A nanobody against a Burkholderia glutaredoxin family protein

The surface that this nanobody covered on its target, a glutaredoxin family protein from Burkholderia, consisted of a beta strand, the loop leading into it and parts of the neighbouring helices. Every structure and outcome here was computed rather than measured, with each effect judged by comparing predicted interfaces.

The target sequence: MAFTLYGRGWCHLCDEMQVALAPVAAEFHLPVTVIDIDTDPALVERYDEDVPVLLLDGVEMCRHRFDEGAVRTALSRRPAGSGA

The starting nanobody: QVQLQESGGGLVQAGGSLRLSCAASGTGFRIDGGGWYRQAPGKERELVASINGDGGTKYADSVKGRFTISRDNAKNTVYLQMNSLKPEDTAVYYCAVEHILSGRGRYYTIYWGQGTQVTVSS

The predicted pose of the binder on its target:
């Protein structure tokens, strides 16, 4: 499991989302991959005015503001034994 | 499978010093950059210091001249040297470590530590 955070430079909301995500990511020992959408024209086309966008294993959790409830609900549906 | 070992916290008297360490081990995660954040009871987490992949540093105004962030690539560790500590520095300190994937630091993975308590008595 890993988080992906699509954002860009000069983005206050992106910074706020990363800070808000940090305690949850630490609690679950999950990495966060941060991607500046301006590095890829396809990402700009997809997310331009919508950043920040937070995904868990490719599934969108929230946009603009961190939604802890949605993230914790998704994490509860991924029990450690599911890979057995 | 990155394991972060945070250490160096504890109780110290005002004017004293502590050195926080955050070492990454396990699956070959290489630290390129990182930082330290802190959170006092009832307050939001705030940036204290960061070091990027090129060695550039950034500090909160409240700690400039007193705190120094550094990195030891051979030990895969980020350090925060805290001098001239004040009671206002009391908080849980969280390390964050980064591995740059591409884009001159615009595409990276970050891993967050669990935190270590620093208490500065007057």
């Amino acid at each position: 499991m890993a988080f992906t955070l699509y954002g860009r430079g000069w983005c206050h909301l992106c910074d706020e989302m990363q800070v808000a995500l940090a305690p949850v990511a630490a609690e679950f020992h999950l990495p966060v991959t941060v991607i500046d959408i301006d590095t890829d024209p396809a990402l700009v086309e997809r997310y331009d005015e919508d950043v920040p966008v937070l995904l868990l294993d490719g599934v969108e959790m929230c946009r603009h503001r961190f939604d802890e409830g949605a993230v914790r609900t998704a994490l509860s549906r991924r029990p450690a034994g599911s890979g057995a | 499978q990155v394991q972060l070992q945070e250490s160096g916290g504890g109780l110290v008297q005002a004017g004293g010093s502590l050195r926080l360490s955050c070492a990454a081990s396990g699956t070959g995660f290489r630290i390129d950059g990182g930082g330290w954040y802190r959170q006092a009871p009832g307050k939001e987490r705030e940036l204290v210091a960061s070091i990027n992949g090129d060695g550039g540093t950034k500090y909160a105004d409240s700690v400039k001249g007193r705190f120094t962030i550094s990195r030891d690539n051979a030990k895969n560790t980020v350090y925060l040297q805290m001098n001239s500590l004040k009671p206002e520095d009391t908080a849980v300190y969280y390390c964050a470590v980064e591995h740059i994937l591409s884009g001159r630091g615009r595409y990276y993975t970050i891993y967050w530590g669990q935190g270590t308590q620093v208490t500065v008595s007057s």

Numbering runs sequentially along each chain, with no antibody scheme. Initially, the binder's CDR3 loop lay along the target strand, with Arg106, Tyr108 and Ile110 making backbone hydrogen bonds to target Asp36, Val34 and Val32, respectively. From the binder's framework, Arg45 touched target Pro23, Trp112 covered Ala22 and Ala26, and Gln114 hydrogen-bonded to Ala26 and His29. This design served as the current lead, and all mutations were in the binder.

The first mutant combined T109Q, I110V and Y111G. Thr109 had hydrogen-bonded to target Thr33, while Ile110 and Tyr111 had rested on target Val32 and Pro31. It scored far below the starting design, with no reliable binding pose. Glycine removed a ring and loosened the backbone, which may have hurt, although the three effects could not be separated.

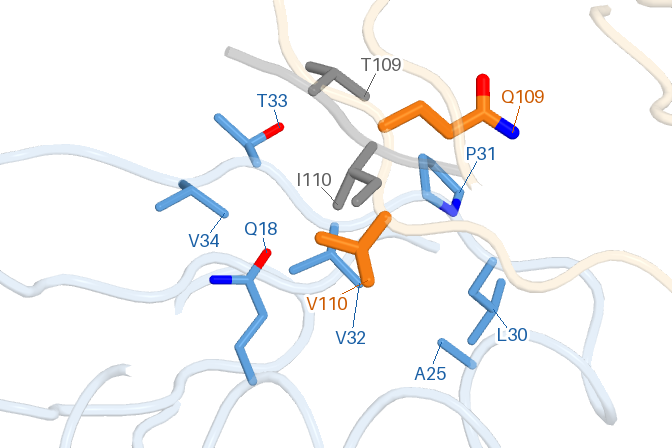
I110V and T109Q, laid onto the earlier pose near target Val32 and Thr33, with old side chains gray, new ones orange and target residues blue. Throughout, dashed lines are the polar contacts of just the one model drawn; the description keeps to bonds found in a majority of the models.

Next came Y108G with I110N. Tyr108 had packed against target Val34 and hydrogen-bonded to Gln18, and Ile110 had covered Val32. The pair was predicted to destabilize the complex severely, leaving its geometry uncertain. Neither glycine nor polar asparagine seemed a good cover for two greasy valines.

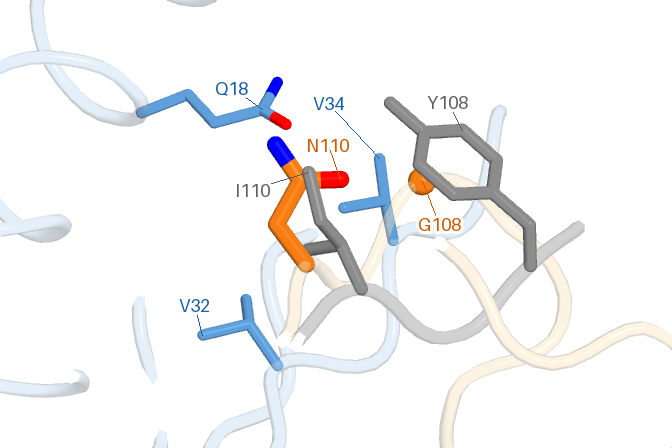
Y108G and I110N, laid onto the earlier pose beside target Gln18, Val32 and Val34.

Y108I and Y111R replaced the tyrosines lying on target Val34 and Pro31. This mutant fell far below the current lead and could not be placed with confidence. Isoleucine had no way to hydrogen-bond to target Gln18, and arginine perhaps suited the nonpolar proline poorly.

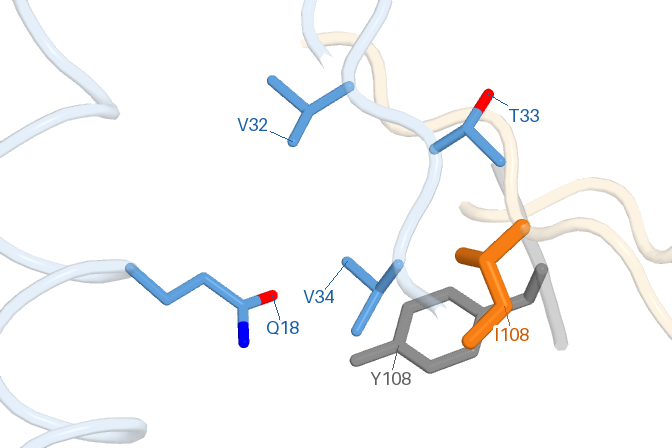
Y108I, laid onto the earlier pose near target Gln18 and Val34.

T109L and I110L put leucines where the binder had met target Thr33 and Val32. The score dropped far below the current lead's, and no dependable pose emerged. The threonine hydroxyl was gone, as were two beta-branched side chains, a type that favors extended strands. Either loss could have mattered.

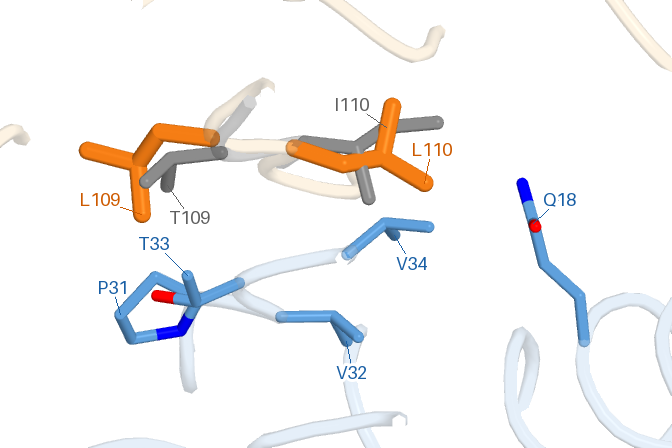
T109L and I110L beside target Val32 and Thr33.

Another mutant carried D54G, S102D and Y107I. Asp54 in CDR2 and Ser102 in CDR3 had no consistent target contact, whereas Tyr107 lay on target Thr33 and Ile35. Together they were predicted to stabilize the complex, and all three entered the current lead. Ile107 packed on target Ile35 and Thr39, while the other two still made no lasting contact. A branched hydrocarbon plausibly suited this strand position, but its contribution was not isolated.

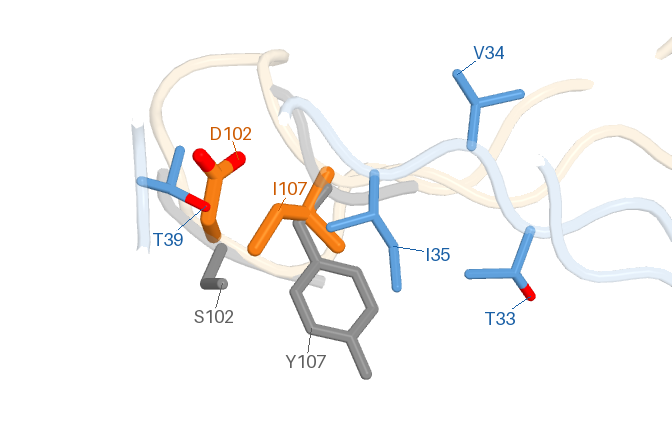
Y107I and S102D, with target Thr33, Ile35 and Thr39.

R106M, I107W and T109S followed. Arg106 had formed a salt bridge with target Asp36 and packed on Thr39, Ile107 had touched Ile35 and Thr39, and Thr109 had bonded to Thr33. The predicted destabilization was large, and the pose was unresolved. Losing the charge pair or accommodating bulky tryptophan might have been responsible.

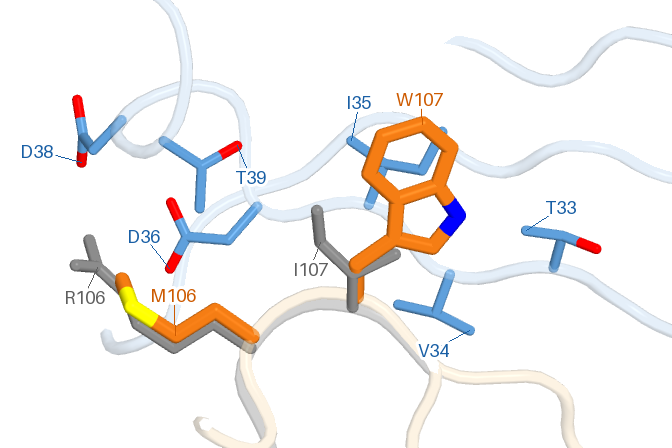
R106M and I107W near target Ile35, Asp36 and Thr39.

R106F and Y108A changed the binder's partners for target Asp36 and for Gln18 and Val34. The mutant scored far below the current lead, without a credible pose. Phenylalanine could not form a salt bridge, and alanine probably left the valine poorly covered.

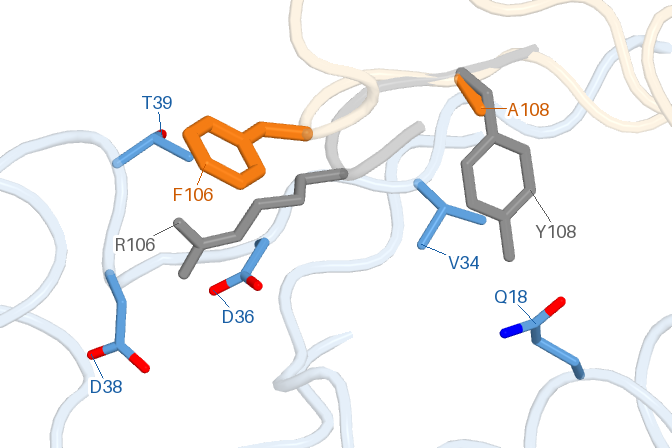
R106F and Y108A near target Gln18, Val34 and Asp36.

R106K, I107L and Y108F exchanged the residues on target Asp36, Ile35 and Val34 for chemical relatives. This too was predicted to destabilize the complex greatly, and no convincing arrangement appeared. Keeping a positive charge and a ring was not enough in this combination. Arginine's reach, isoleucine's shape or tyrosine's hydroxyl may have counted.

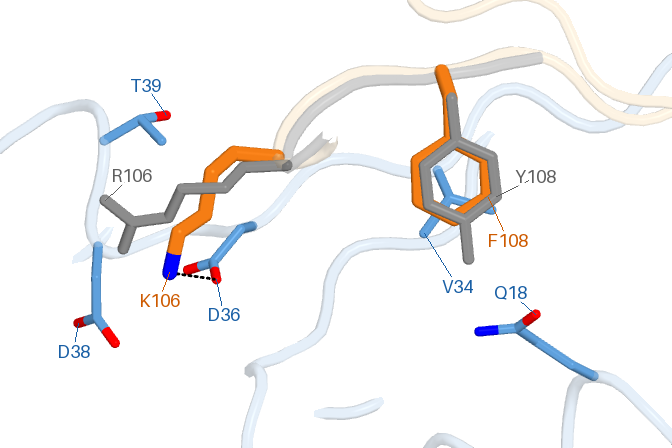
R106K and Y108F near target Gln18, Val34 and Asp36.

H99Q was then paired with Y111F. His99 in CDR3 had made no regular contact, and Tyr111 had rested on target Pro31. The pair scored above the current lead and was carried forward. Phe111 still packed on the proline, and Gln99 made no persistent contact. The ring apparently sufficed without its hydroxyl, though the contacts did not explain the gain.

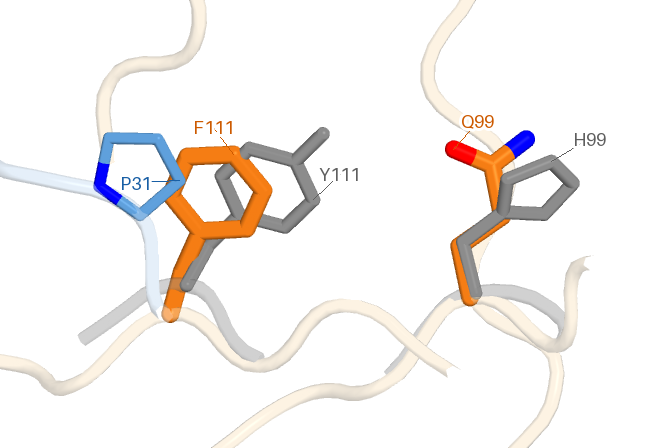
Y111F and H99Q, with target Pro31.

L101V and R106N altered a leucine that only grazed target Thr33 and the arginine paired with Asp36. A large destabilization was predicted, with no trustworthy pose. Short, neutral asparagine could not supply the salt bridge, a likelier cost than trimming a marginal contact.

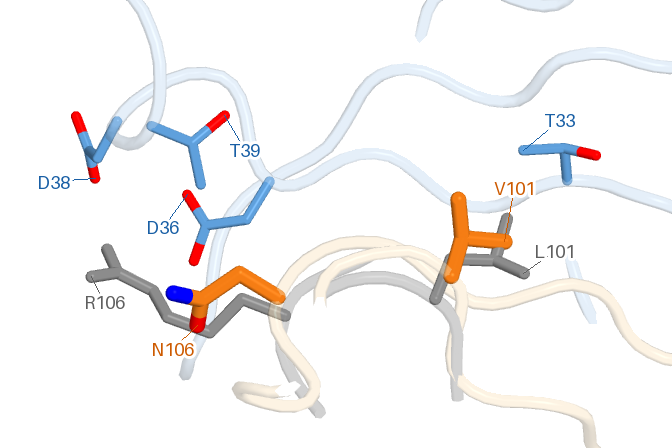
R106N and L101V near target Thr33, Asp36 and Thr39.

R106E and I107M again changed the partner of target Asp36, along with the isoleucine, which by now packed only on Ile35. The mutant scored far below the current lead. Glu106 kept the backbone bond to Asp36 and the contact with Thr39, and Met107 still touched Ile35. However, the salt bridge disappeared, as did the bond from binder Tyr108 to target Gln18. Repulsion between glutamate and aspartate probably contributed.

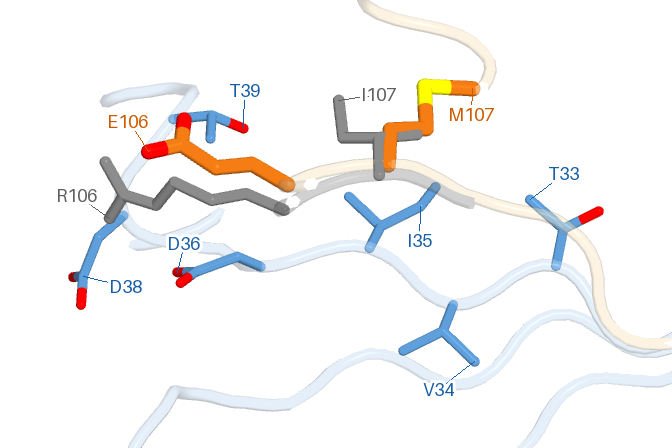
R106E and I107M beside target Ile35, Asp36 and Thr39.

Y108N and F111L replaced the rings lying on target Val34 and Pro31. They were predicted to destabilize the complex heavily, and the binder's placement became uncertain. Both smaller side chains presumably offered less surface for packing.

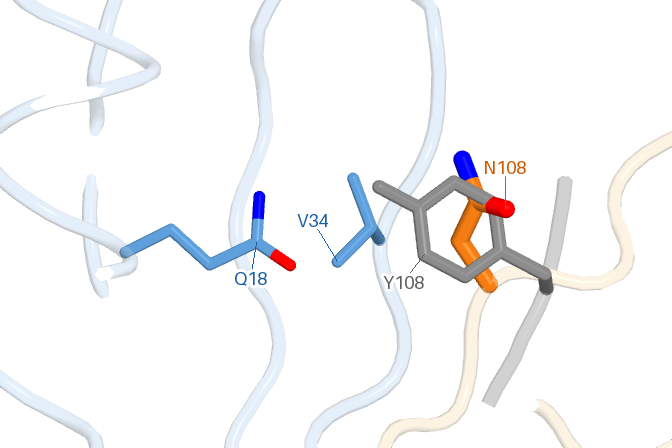
Y108N, laid onto the earlier pose near target Gln18 and Val34.

L101G, R106M and F111P changed residues that had brushed target Thr33, paired with Asp36 and covered Pro31. The result lay far below the current lead, with no well-defined pose. Besides the loss of charge and ring, glycine and proline may have disturbed the shape of CDR3.

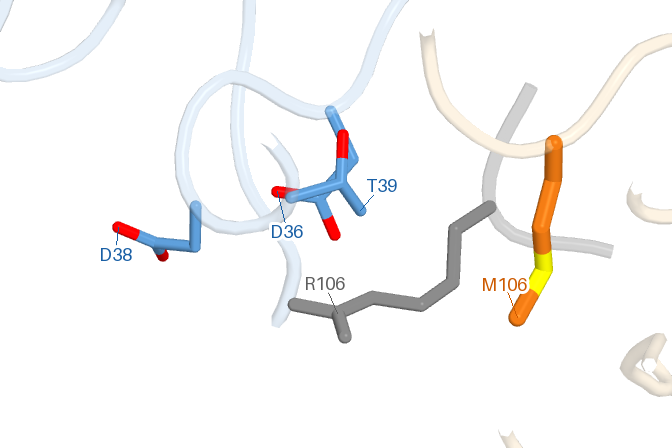
R106M near target Asp36, Asp38 and Thr39.

I31V in CDR1 and K58N in CDR2 involved two residues with no sustained target contact. The mutant scored above the current lead and replaced it. Neither new residue gained such a contact, so the interface offered no explanation for the improvement.

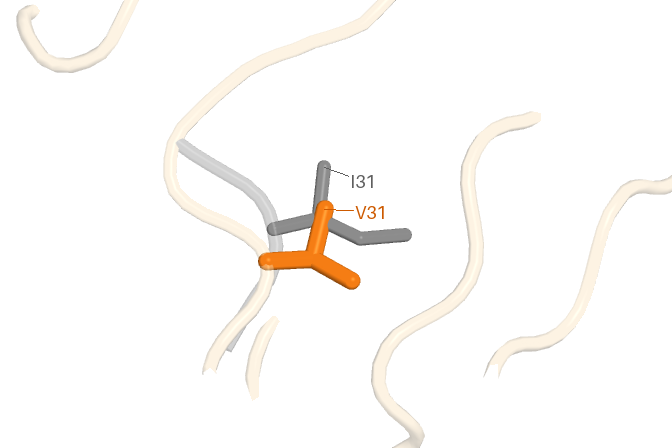
I31V, with no target residue close enough to be drawn.

R106L and I107Y changed the residues on target Asp36 and Ile35, restoring the original tyrosine at 107. They were predicted to destabilize the complex. Leu106 retained the backbone bond and the packing on Asp36 and Thr39, and Tyr107 again covered Thr33 and Ile35. The pose could thus survive without the salt bridge, although its loss or the tyrosine's return probably carried a cost.

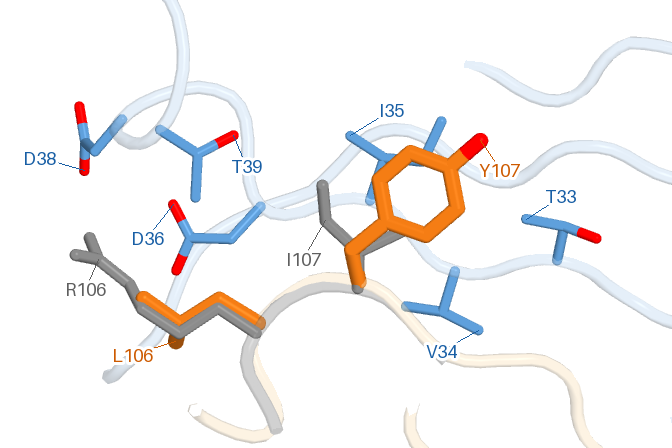
R106L and I107Y beside target Thr33, Ile35, Asp36 and Thr39.

I110W and F111E replaced the side chains covering target Val32 and Pro31. This mutant scored far below the current lead and lacked a reliable pose. Tryptophan may have been too large for the site, and glutamate put a charge against a nonpolar ring.

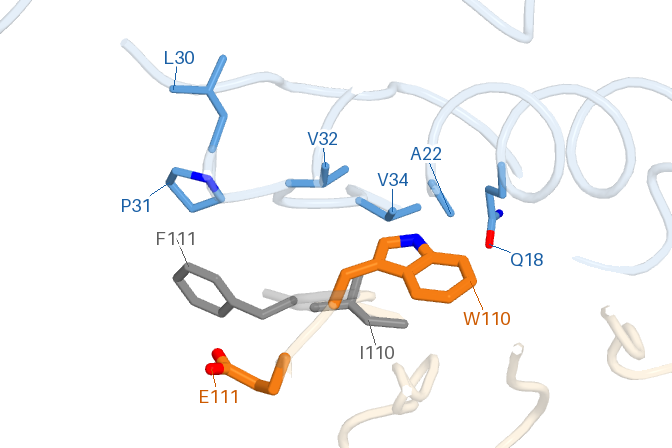
I110W and F111E near target Pro31 and Val32.

I107L and I110V altered the isoleucines on target Ile35 and Val32. The pair scored below the current lead. Both packing contacts persisted, as did the backbone bond to Val32, so the cause was not evident. A subtly poorer fit, from shifted branching or one missing carbon, was possible.

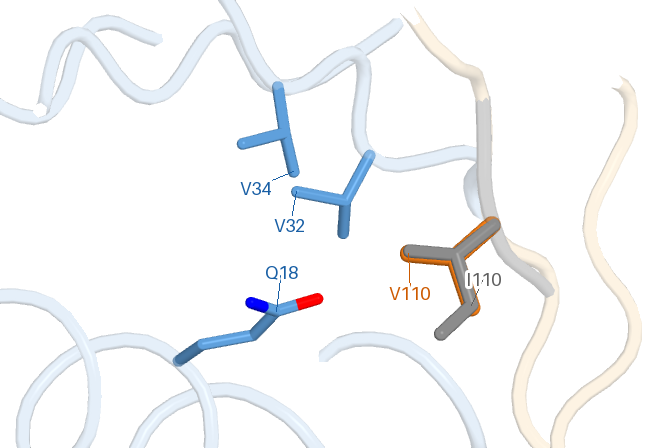
I110V beside target Gln18, Val32 and Val34.

The best design overall therefore carried I31V, D54G, K58N, H99Q, S102D, Y107I and Y111F. It scored far above the start, with moderate confidence in its predicted interface. The CDR3 strand pairing remained, but Tyr108 no longer showed its bond to target Gln18, and the only clear framework contact was Trp112 on target Ala22.

The final sequence: QVQLQESGGGLVQAGGSLRLSCAASGTGFRVDGGGWYRQAPGKERELVASINGGGGTNYADSVKGRFTISRDNAKNTVYLQMNSLKPEDTAVYYCAVEQILDGRGRIYTIFWGQGTQVTVSS

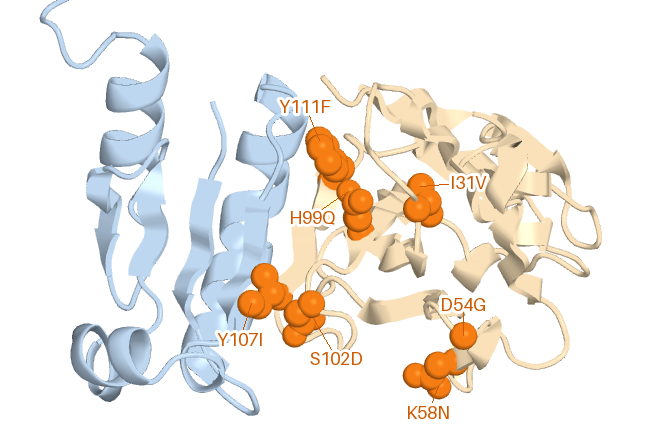
The whole final complex, with the target pale blue, the binder pale orange and side chains that differ from the start as orange spheres.

For this target, the predictions favored an extended CDR3 whose positions 106, 108 and 110 paired with the backbone of target Asp36, Val34 and Val32. The preferred binder side chains were a positively charged arginine at 106 for Asp36, a branched isoleucine at 107 for Ile35, tyrosine at 108 over Val34, threonine at 109 to hydrogen-bond with Thr33, and isoleucine at 110 on Val32. An aromatic ring at 111 covered Pro31, and Trp112, never varied, covered Ala22.

The predictions argued against a neutral or acidic residue at 106, against shrinking the rings at 108 and 111, and against polar or bulky residues at 110. Every mutant that altered 106, 108, 109 or 110 scored below the lead of its time, even with conservative replacements. Because mutations always came in groups, these preferences remain inferences about individual positions.